# Shaping a nanobody against a rhodanese-like protein

The surface this nanobody covers, on a rhodanese-like domain-containing protein from Ellagibacter, combines a patch of helices with a strand near the start of the target sequence. CDR1 and CDR2 meet the helices, while CDR3 reaches across both parts.

Target sequence: MGFRSWRFCVVLKADNLVQINTPADAEANLDSSDYVFIDLRKADDYKAGHIKGAIAADMDACKGGDFQNGVDTMKAALKDATGSESGADKKLVLICYSGKTYAQAGTNVLSVIGANMDNVFTLEGGMKVWTGATEA

Starting nanobody: EVQLVESGGGLVQPGGSLTLSCAASGSISGMSYMAWYRQAPGKKRELVAGIFSSGKTTYMDSVKGRFTISRDNAKNSVYLQMNSLRAEDTAVYYCAAVRYPPGLFYGYWGQGTLVTVSS

Structure prediction before any mutation:
Amino acid sequence: MGFRSWRFCVVLKADNLVQINTPADAEANLDSSDYVFIDLRKADDYKAGHIKGAIAADMDACKGGDFQNGVDTMKAALKDATGSESGADKKLVLICYSGKTYAQAGTNVLSVIGANMDNVFTLEGGMKVWTGATEA
Amino acid sequence: EVQLVESGGGLVQPGGSLTLSCAASGSISGMSYMAWYRQAPGKKRELVAGIFSSGKTTYMDSVKGRFTISRDNAKNSVYLQMNSLRAEDTAVYYCAAVRYPPGLFYGYWGQGTLVTVSS
């Protein structure tokens, strides 16, 4: 009677992010139409300065437990940027403060809305370590 | 800890209907999201339909108008009504549930139930 061991529970933390994109890789692709850079930080921080061409999808409420807000916010941002609520065939690079908890929230949201998770990346080190092009 | 057990899969002719059921071993009232995913042999798992605790639903484009997801918290169950089935709907169907307390993400998967659409 070993059937009790077949239960599944997945806890996603920052250390379990799907894929990492380095600052150098991100800089090389800032102007690529195959990429969408998504800034998950609070809206005011995005407005104060963000990676060139990045779109805003504030995950603060989602990180705090409002998962439906996270899903609605991400779907709207992706629809506007790509024509698809799930990101189409674009490579999606998630930007947070340090590449951890906001990126975890964004990754969880993308998995639920049915994004192609092979195309989801987290910018290593987030805005804390970014030295490339920015805009306001 | 929550276990999800799917049932209702089987062999059905094109144009037929099936109802999939997903019974949870515990309360689903705390689940932020419940969904059906499917995986055909050699393919990636894909979202079929989802339902939030608010009752809001979402569907993949190819099943809209044919499939209906519903949720019964009193019975700790979620259902997928599948109508007008096609050969491309053949897959193992998985029930999934998400609990999302602040800072954490718990995902639960069932074992799957096979749906075969063939004459």

All structures and binding outcomes here come from computation, and none has been measured. Numbering runs sequentially along each chain, not by an antibody scheme, and residues are the binder's unless marked as the target's. Each variant is made from and compared with the baseline, the best design so far.

## The helical patch and its rim

What does F52S/Y100W/F105S do? F52 lies against target Q68 and V71, Y100 hydrogen-bonds to the backbone of target C62, and F105 nestles among target L12, F67, N108 and V112.

Result: The variant ranks worse and cannot be placed reliably. Trading two rings for serines probably removes nonpolar contact, though the tryptophan may also contribute.

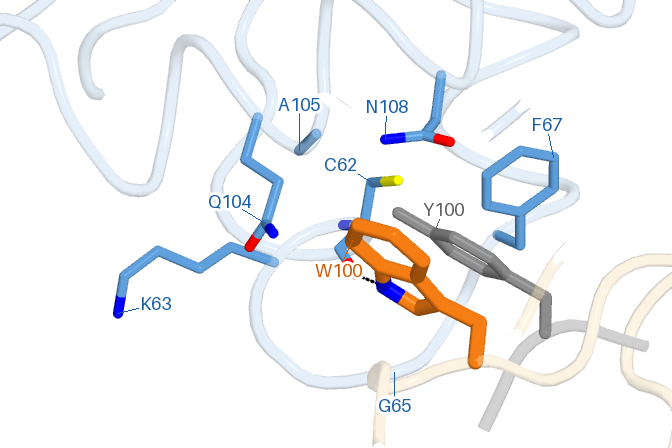
Y100W near target C62, G65 and F67, with the old side chain gray, the new one orange and target residues blue. The close-ups each come from a single predicted structure, whose polar contacts are dashed; only those that persist from model to model count as bonds in the text.

How does T58Y/F105Q fare, when T58 only grazes target K75 and F105 sits against target L12, F67 and V112?

Result: It comes out far behind in the prediction, without a dependable pose. Polar glutamine plausibly suits the largely nonpolar site poorly, but neither change is isolated.

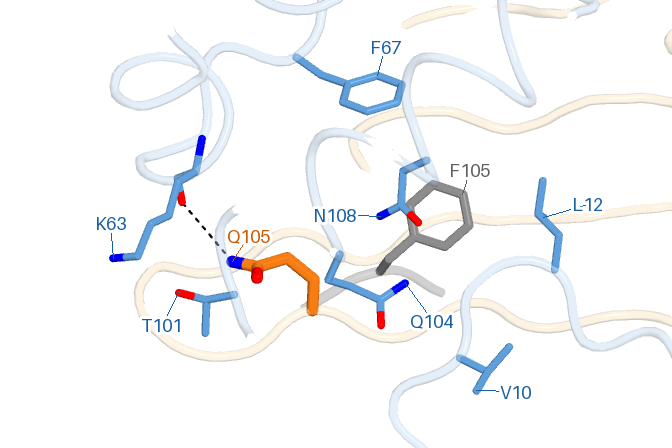
F105Q among target L12, F67 and N108.

What about T58D alone, just within reach of target K75?

Result: The change is predicted to be beneficial and enters the baseline. D58 forms a salt bridge with target K75, which apparently outweighs the loss of K44's bridge to target D118 and Y106's contact with target C9.

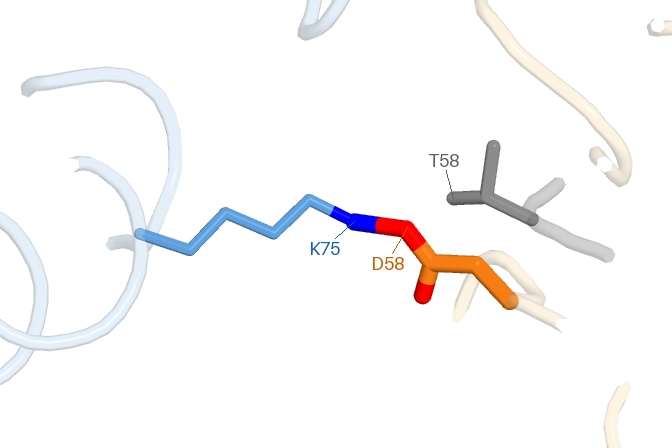
T58D beside target K75.

Y33 touches target F67 and V112, F52 meets target F67, Q68 and V71, and Y108 currently has no stable partner. What follows from Y33N/F52L/Y108W?

Result: The calculation strongly disfavors it and finds no convincing placement. Smaller side chains at 33 and 52 may cover the nonpolar patch poorly, though the share of each change is unknown.

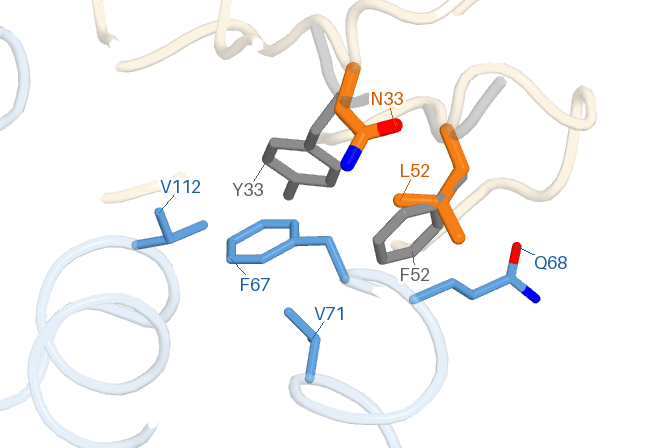
F52L and Y33N laid onto the earlier pose, with target F67, Q68, V71 and V112.

What if Y33R alone replaces the ring resting on target F67 and V112?

Result: This variant ranks far worse, and its pose is uncertain. Those hydrophobic neighbors likely offer nothing to compensate for burying arginine's charge.

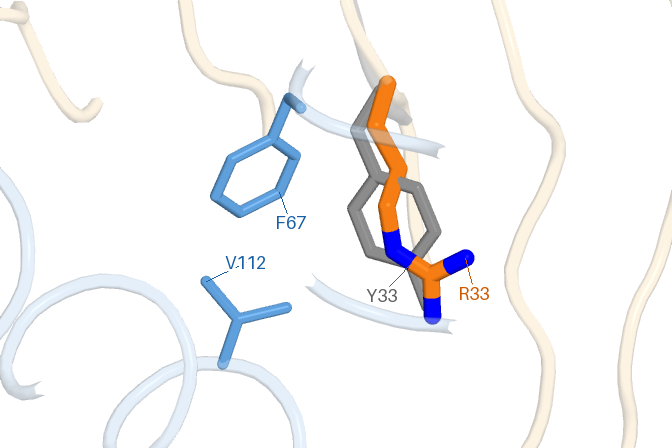
Y33R laid onto the earlier pose, beside target F67 and V112.

S54 hydrogen-bonds to target Q68, and V98 leans on target F67. How does S54Y/V98F compare?

Result: It is far inferior by the score, with no trustworthy arrangement. Either ring could crowd a place where a small side chain fits.

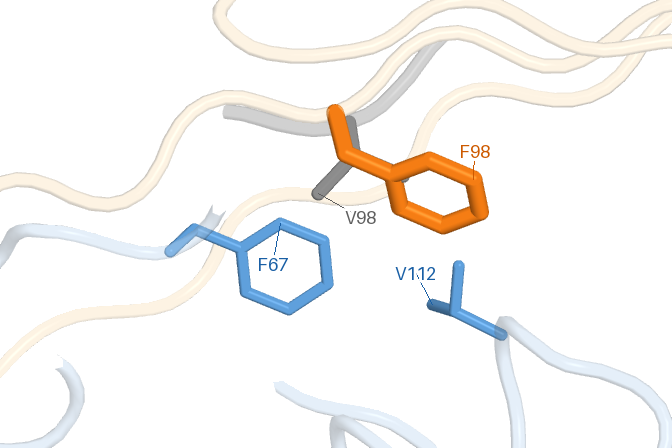
V98F near target F67 and V112.

## The strand edge and neighboring loops

What happens with G107Y, where glycine makes only glancing contact with target C9 and V10?

Result: The variant comes out ahead in the prediction and becomes the baseline. Y107 makes a backbone hydrogen bond with target V11 and rests against target V11 and V112, probably filling space that glycine leaves empty.

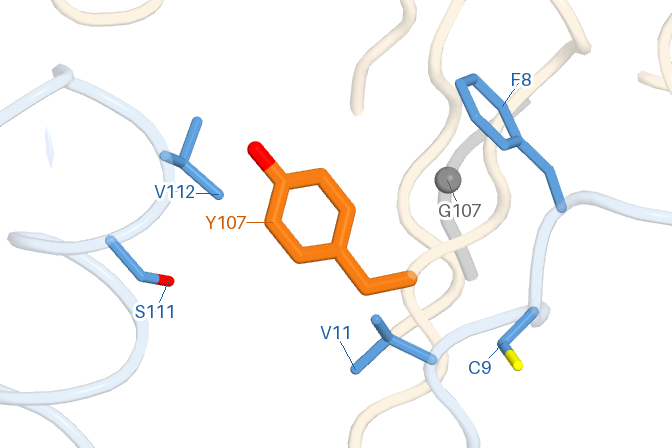
G107Y with target C9, V11 and V112.

M31 has no lasting target contact, while Y107 touches target V11 and V112. Where does M31I/Y107R rank?

Result: It ranks worse. I31 remains unengaged, and R107 hydrogen-bonds to target S111 in place of tyrosine's contacts. Losing the backbone bond to the strand may cost more than the new contacts here and elsewhere return, although M31I could also matter.

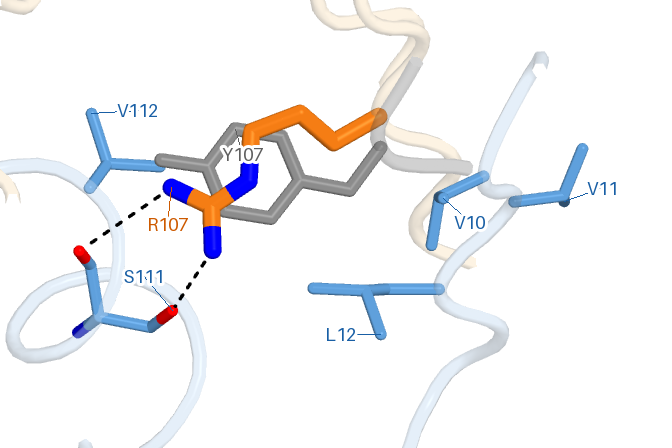
Y107R near target V11, S111 and V112.

What is the effect of S32D/P101R, given that S32 contacts target F67 and P101 has no regular partner?

Result: The pair is favored by the calculation and carried forward. D32 only brushes target F67 and R101 finds no steady partner, so their own contacts do not explain the gain. P102 now meets target G64 and G65, perhaps reflecting a better-seated loop.

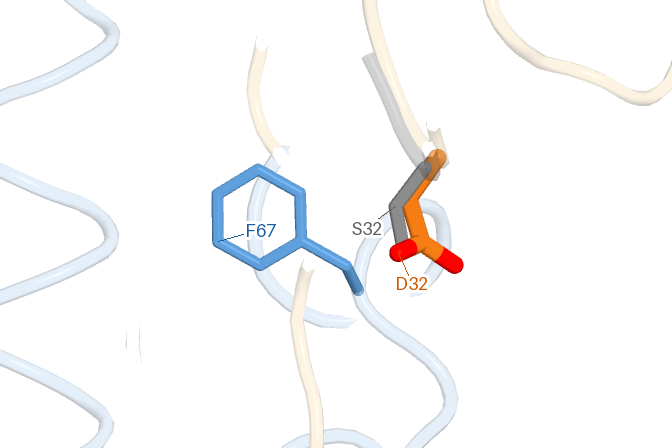
S32D beside target F67.

## Across CDR2 and CDR3

F52 covers target Q68 and V71, and Y106 lies over target C9 and V11. What does F52L/Y106R bring?

Result: It is predicted to be strongly deleterious, and no reliable pose emerges. Both variants containing F52L fare badly, suggesting that the ring matters, but charged arginine may equally disturb the nonpolar strand contacts.

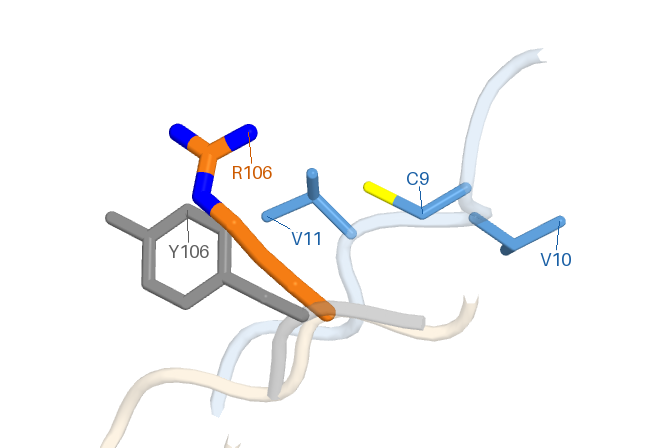
Y106R along target C9, V10 and V11.

D58 pairs with target K75 but also sits near the like charge of target D72. How does the reversal D58T fare?

Result: It comes out behind in the prediction, so D58 stays. Threonine scarcely reaches target K75, and P102 loses target G64. The salt bridge seems worth the nearby repulsion.

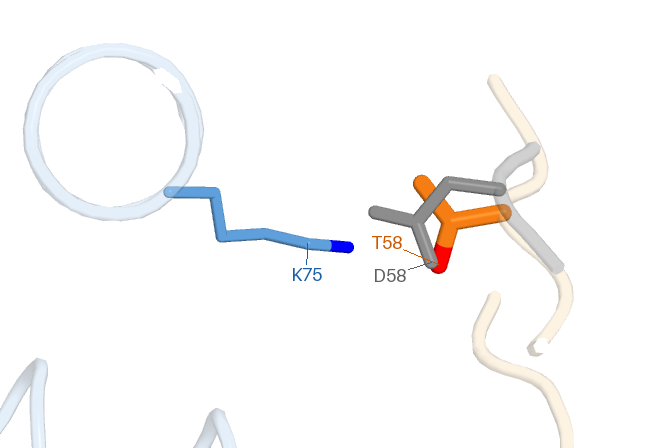
D58T next to target K75.

What about Y106F/Y108L, where both tyrosines touch target C9 and Y106 also meets target V11?

Result: The pair is predicted to be roughly neutral, and the baseline stands. F106 contacts target V10, and L108 target W6. Y107 trades its backbone bond with target V10, its current strand partner, for a bond to target S111, while F105 loses packing with target L12. Gains and losses may cancel.

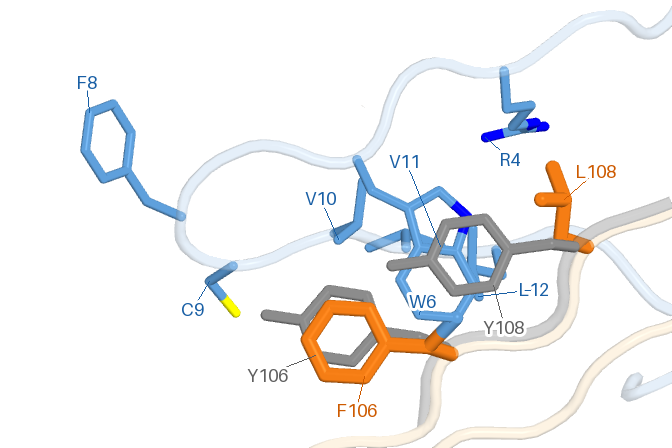
Y106F and Y108L with target W6, C9, V10 and V11.

F105 and Y107 make backbone hydrogen bonds with target L12 and V10 respectively, and Y106 covers target C9 and V11. What does F105W/Y106M/Y107E do?

Result: The variant ranks far worse. W105 and E107 bond instead to the backbone of target V11 and C9, M106 meets target V10, and V98 loses target F67. The strand pairing slips by a residue, possibly to accommodate tryptophan's bulk or glutamate's charge.

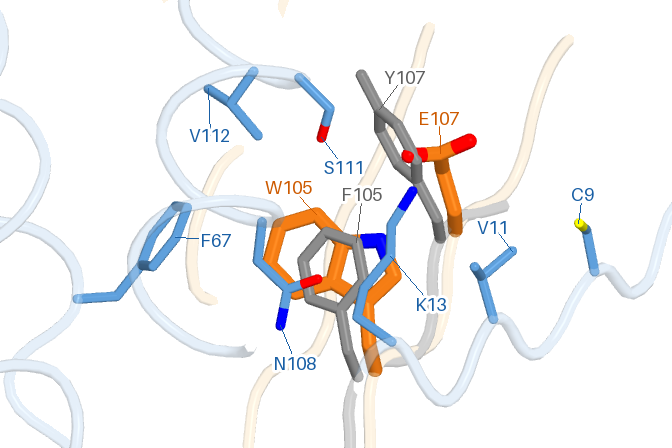
F105W and Y107E among target C9, V11, F67 and V112.

## Where strand and helices meet

D32 skims target F67, Y33 contacts target F67 and V112, and Y107 links target V10 and V112. How does D32S/Y33F/Y107L compare?

Result: It is strongly disfavored by the calculation. The pose shifts: S32 and F33 touch target F67, but L107 merely grazes target S111, and Y100 leaves target C62 and F67 for target K63 and G64. Removing the Y33 hydroxyl or the D32 charge might unsettle the loops, though no single cause is isolated.

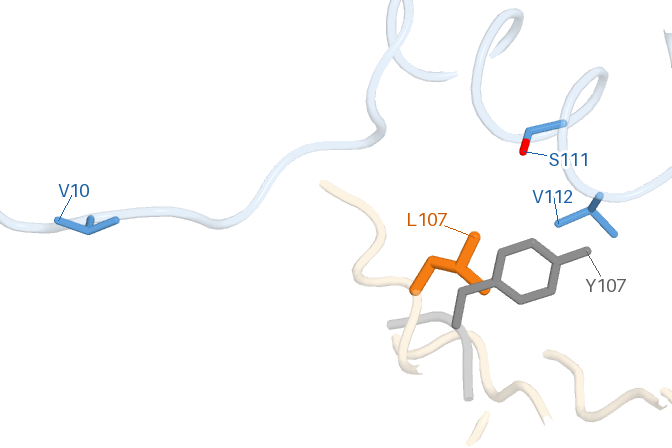
Y107L near target V10, S111 and V112.

What comes of D58N/Y106H/Y107R? D58 bridges to target K75, Y106 touches target C9 and V11, and Y107 bonds to target V10.

Result: This variant is inferior by the score. N58 loses the salt bridge, H106 keeps only target V11, and R107 again turns to target S111. D61 also approaches the like charge of target E85. The lost bridge and strand bond are plausible causes, echoing earlier variants.

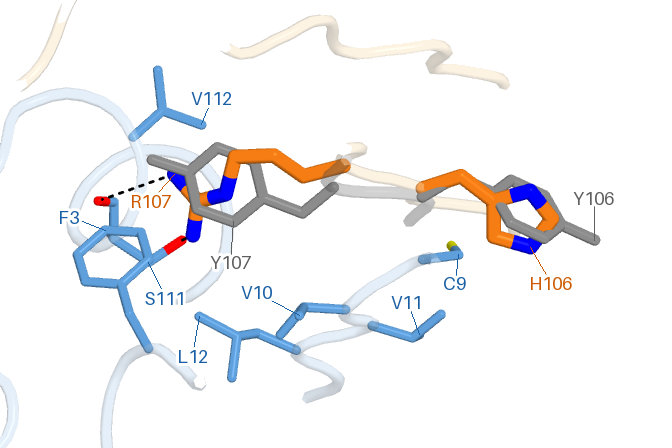
Y107R and Y106H with target C9, V11 and S111.

R99 has no consistent target contact, F105 sits among target L12, F67, N108 and V112, and Y107 meets target V10 and V112. Where does R99Y/F105L/Y107L land?

Result: It ranks better, and all three changes join the baseline. L105 preserves phenylalanine's contacts, L107 keeps the backbone bond to target V10, and Y99 has no steady partner. V98 gains target V112, Y100 gains target N108, and P102 gains target K63. CDR3 may settle more closely, but the credit belongs to the set, especially since Y107L also appears in a much poorer variant.

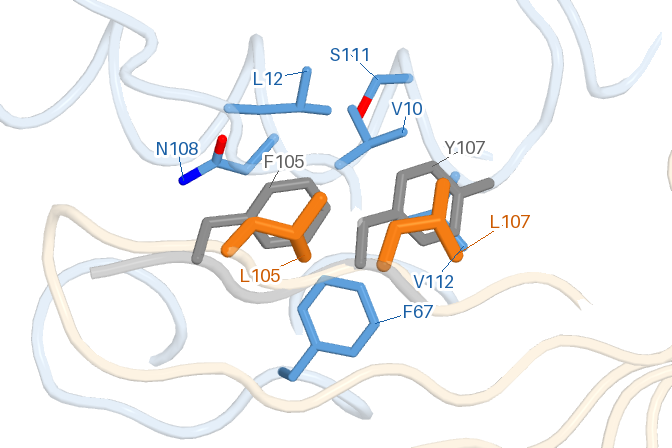
F105L and Y107L among target V10, L12, F67 and V112.

Y100 hydrogen-bonds to the backbone of target C62 and lies against target G65, F67 and N108. What does Y100K do?

Result: It falls far behind in the prediction, leaving the pose unresolved. Flexible, charged lysine probably cannot reproduce the ring's fit and the placement of its hydroxyl.

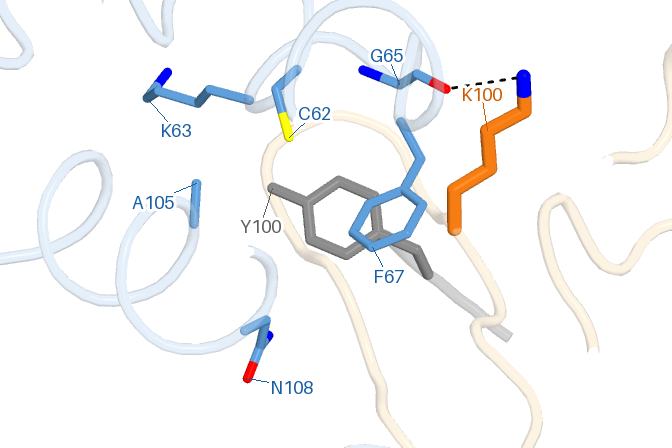
Y100K near target C62, G65, F67 and N108.

## The whole interface

The best design carries S32D/T58D/R99Y/P101R/F105L/G107L. It ranks far better than the start, and its interface is predicted with confidence.

Final nanobody: EVQLVESGGGLVQPGGSLTLSCAASGSISGMDYMAWYRQAPGKKRELVAGIFSSGKTDYMDSVKGRFTISRDNAKNSVYLQMNSLRAEDTAVYYCAAVYYRPGLLYLYWGQGTLVTVSS

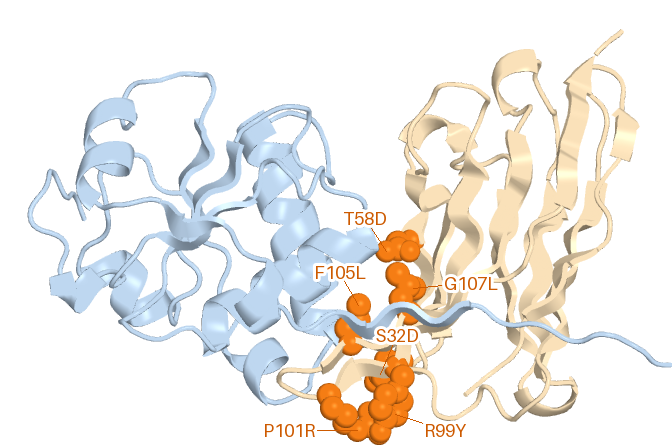
The final complex, with the target pale blue, the binder pale orange and side chains that differ from the start as orange spheres.

The predictions favor nonpolar cover around target F67 and V112, supplied by Y33, V98, Y100 and leucine or phenylalanine at 105. The clearest warnings concern the tyrosines, since a positive side chain at either 33 or 100 is enough to rank far worse. Combined changes suggest, less firmly, keeping F52 aromatic, keeping 54 and 98 small, and avoiding polar residues or tryptophan at 105.

Along the strand, the favored design pairs the backbones of 105, 107 and 109 with target L12, V10 and F8. Aromatic or hydrophobic side chains suit 106 and 108. Position 107 takes tyrosine or, in suitable company, leucine, whereas every variant with arginine or glutamate there falls behind.

At the rim, the calculation prefers aspartate at 58 facing target K75, alongside salt bridges from K56 to target D72 and from D61 to target K79. D32, Y99 and R101 belong to favored combinations, but their individual value is unknown. Overall, the predictions favor charge where an opposite charge awaits it, and disfavor it on the nonpolar center.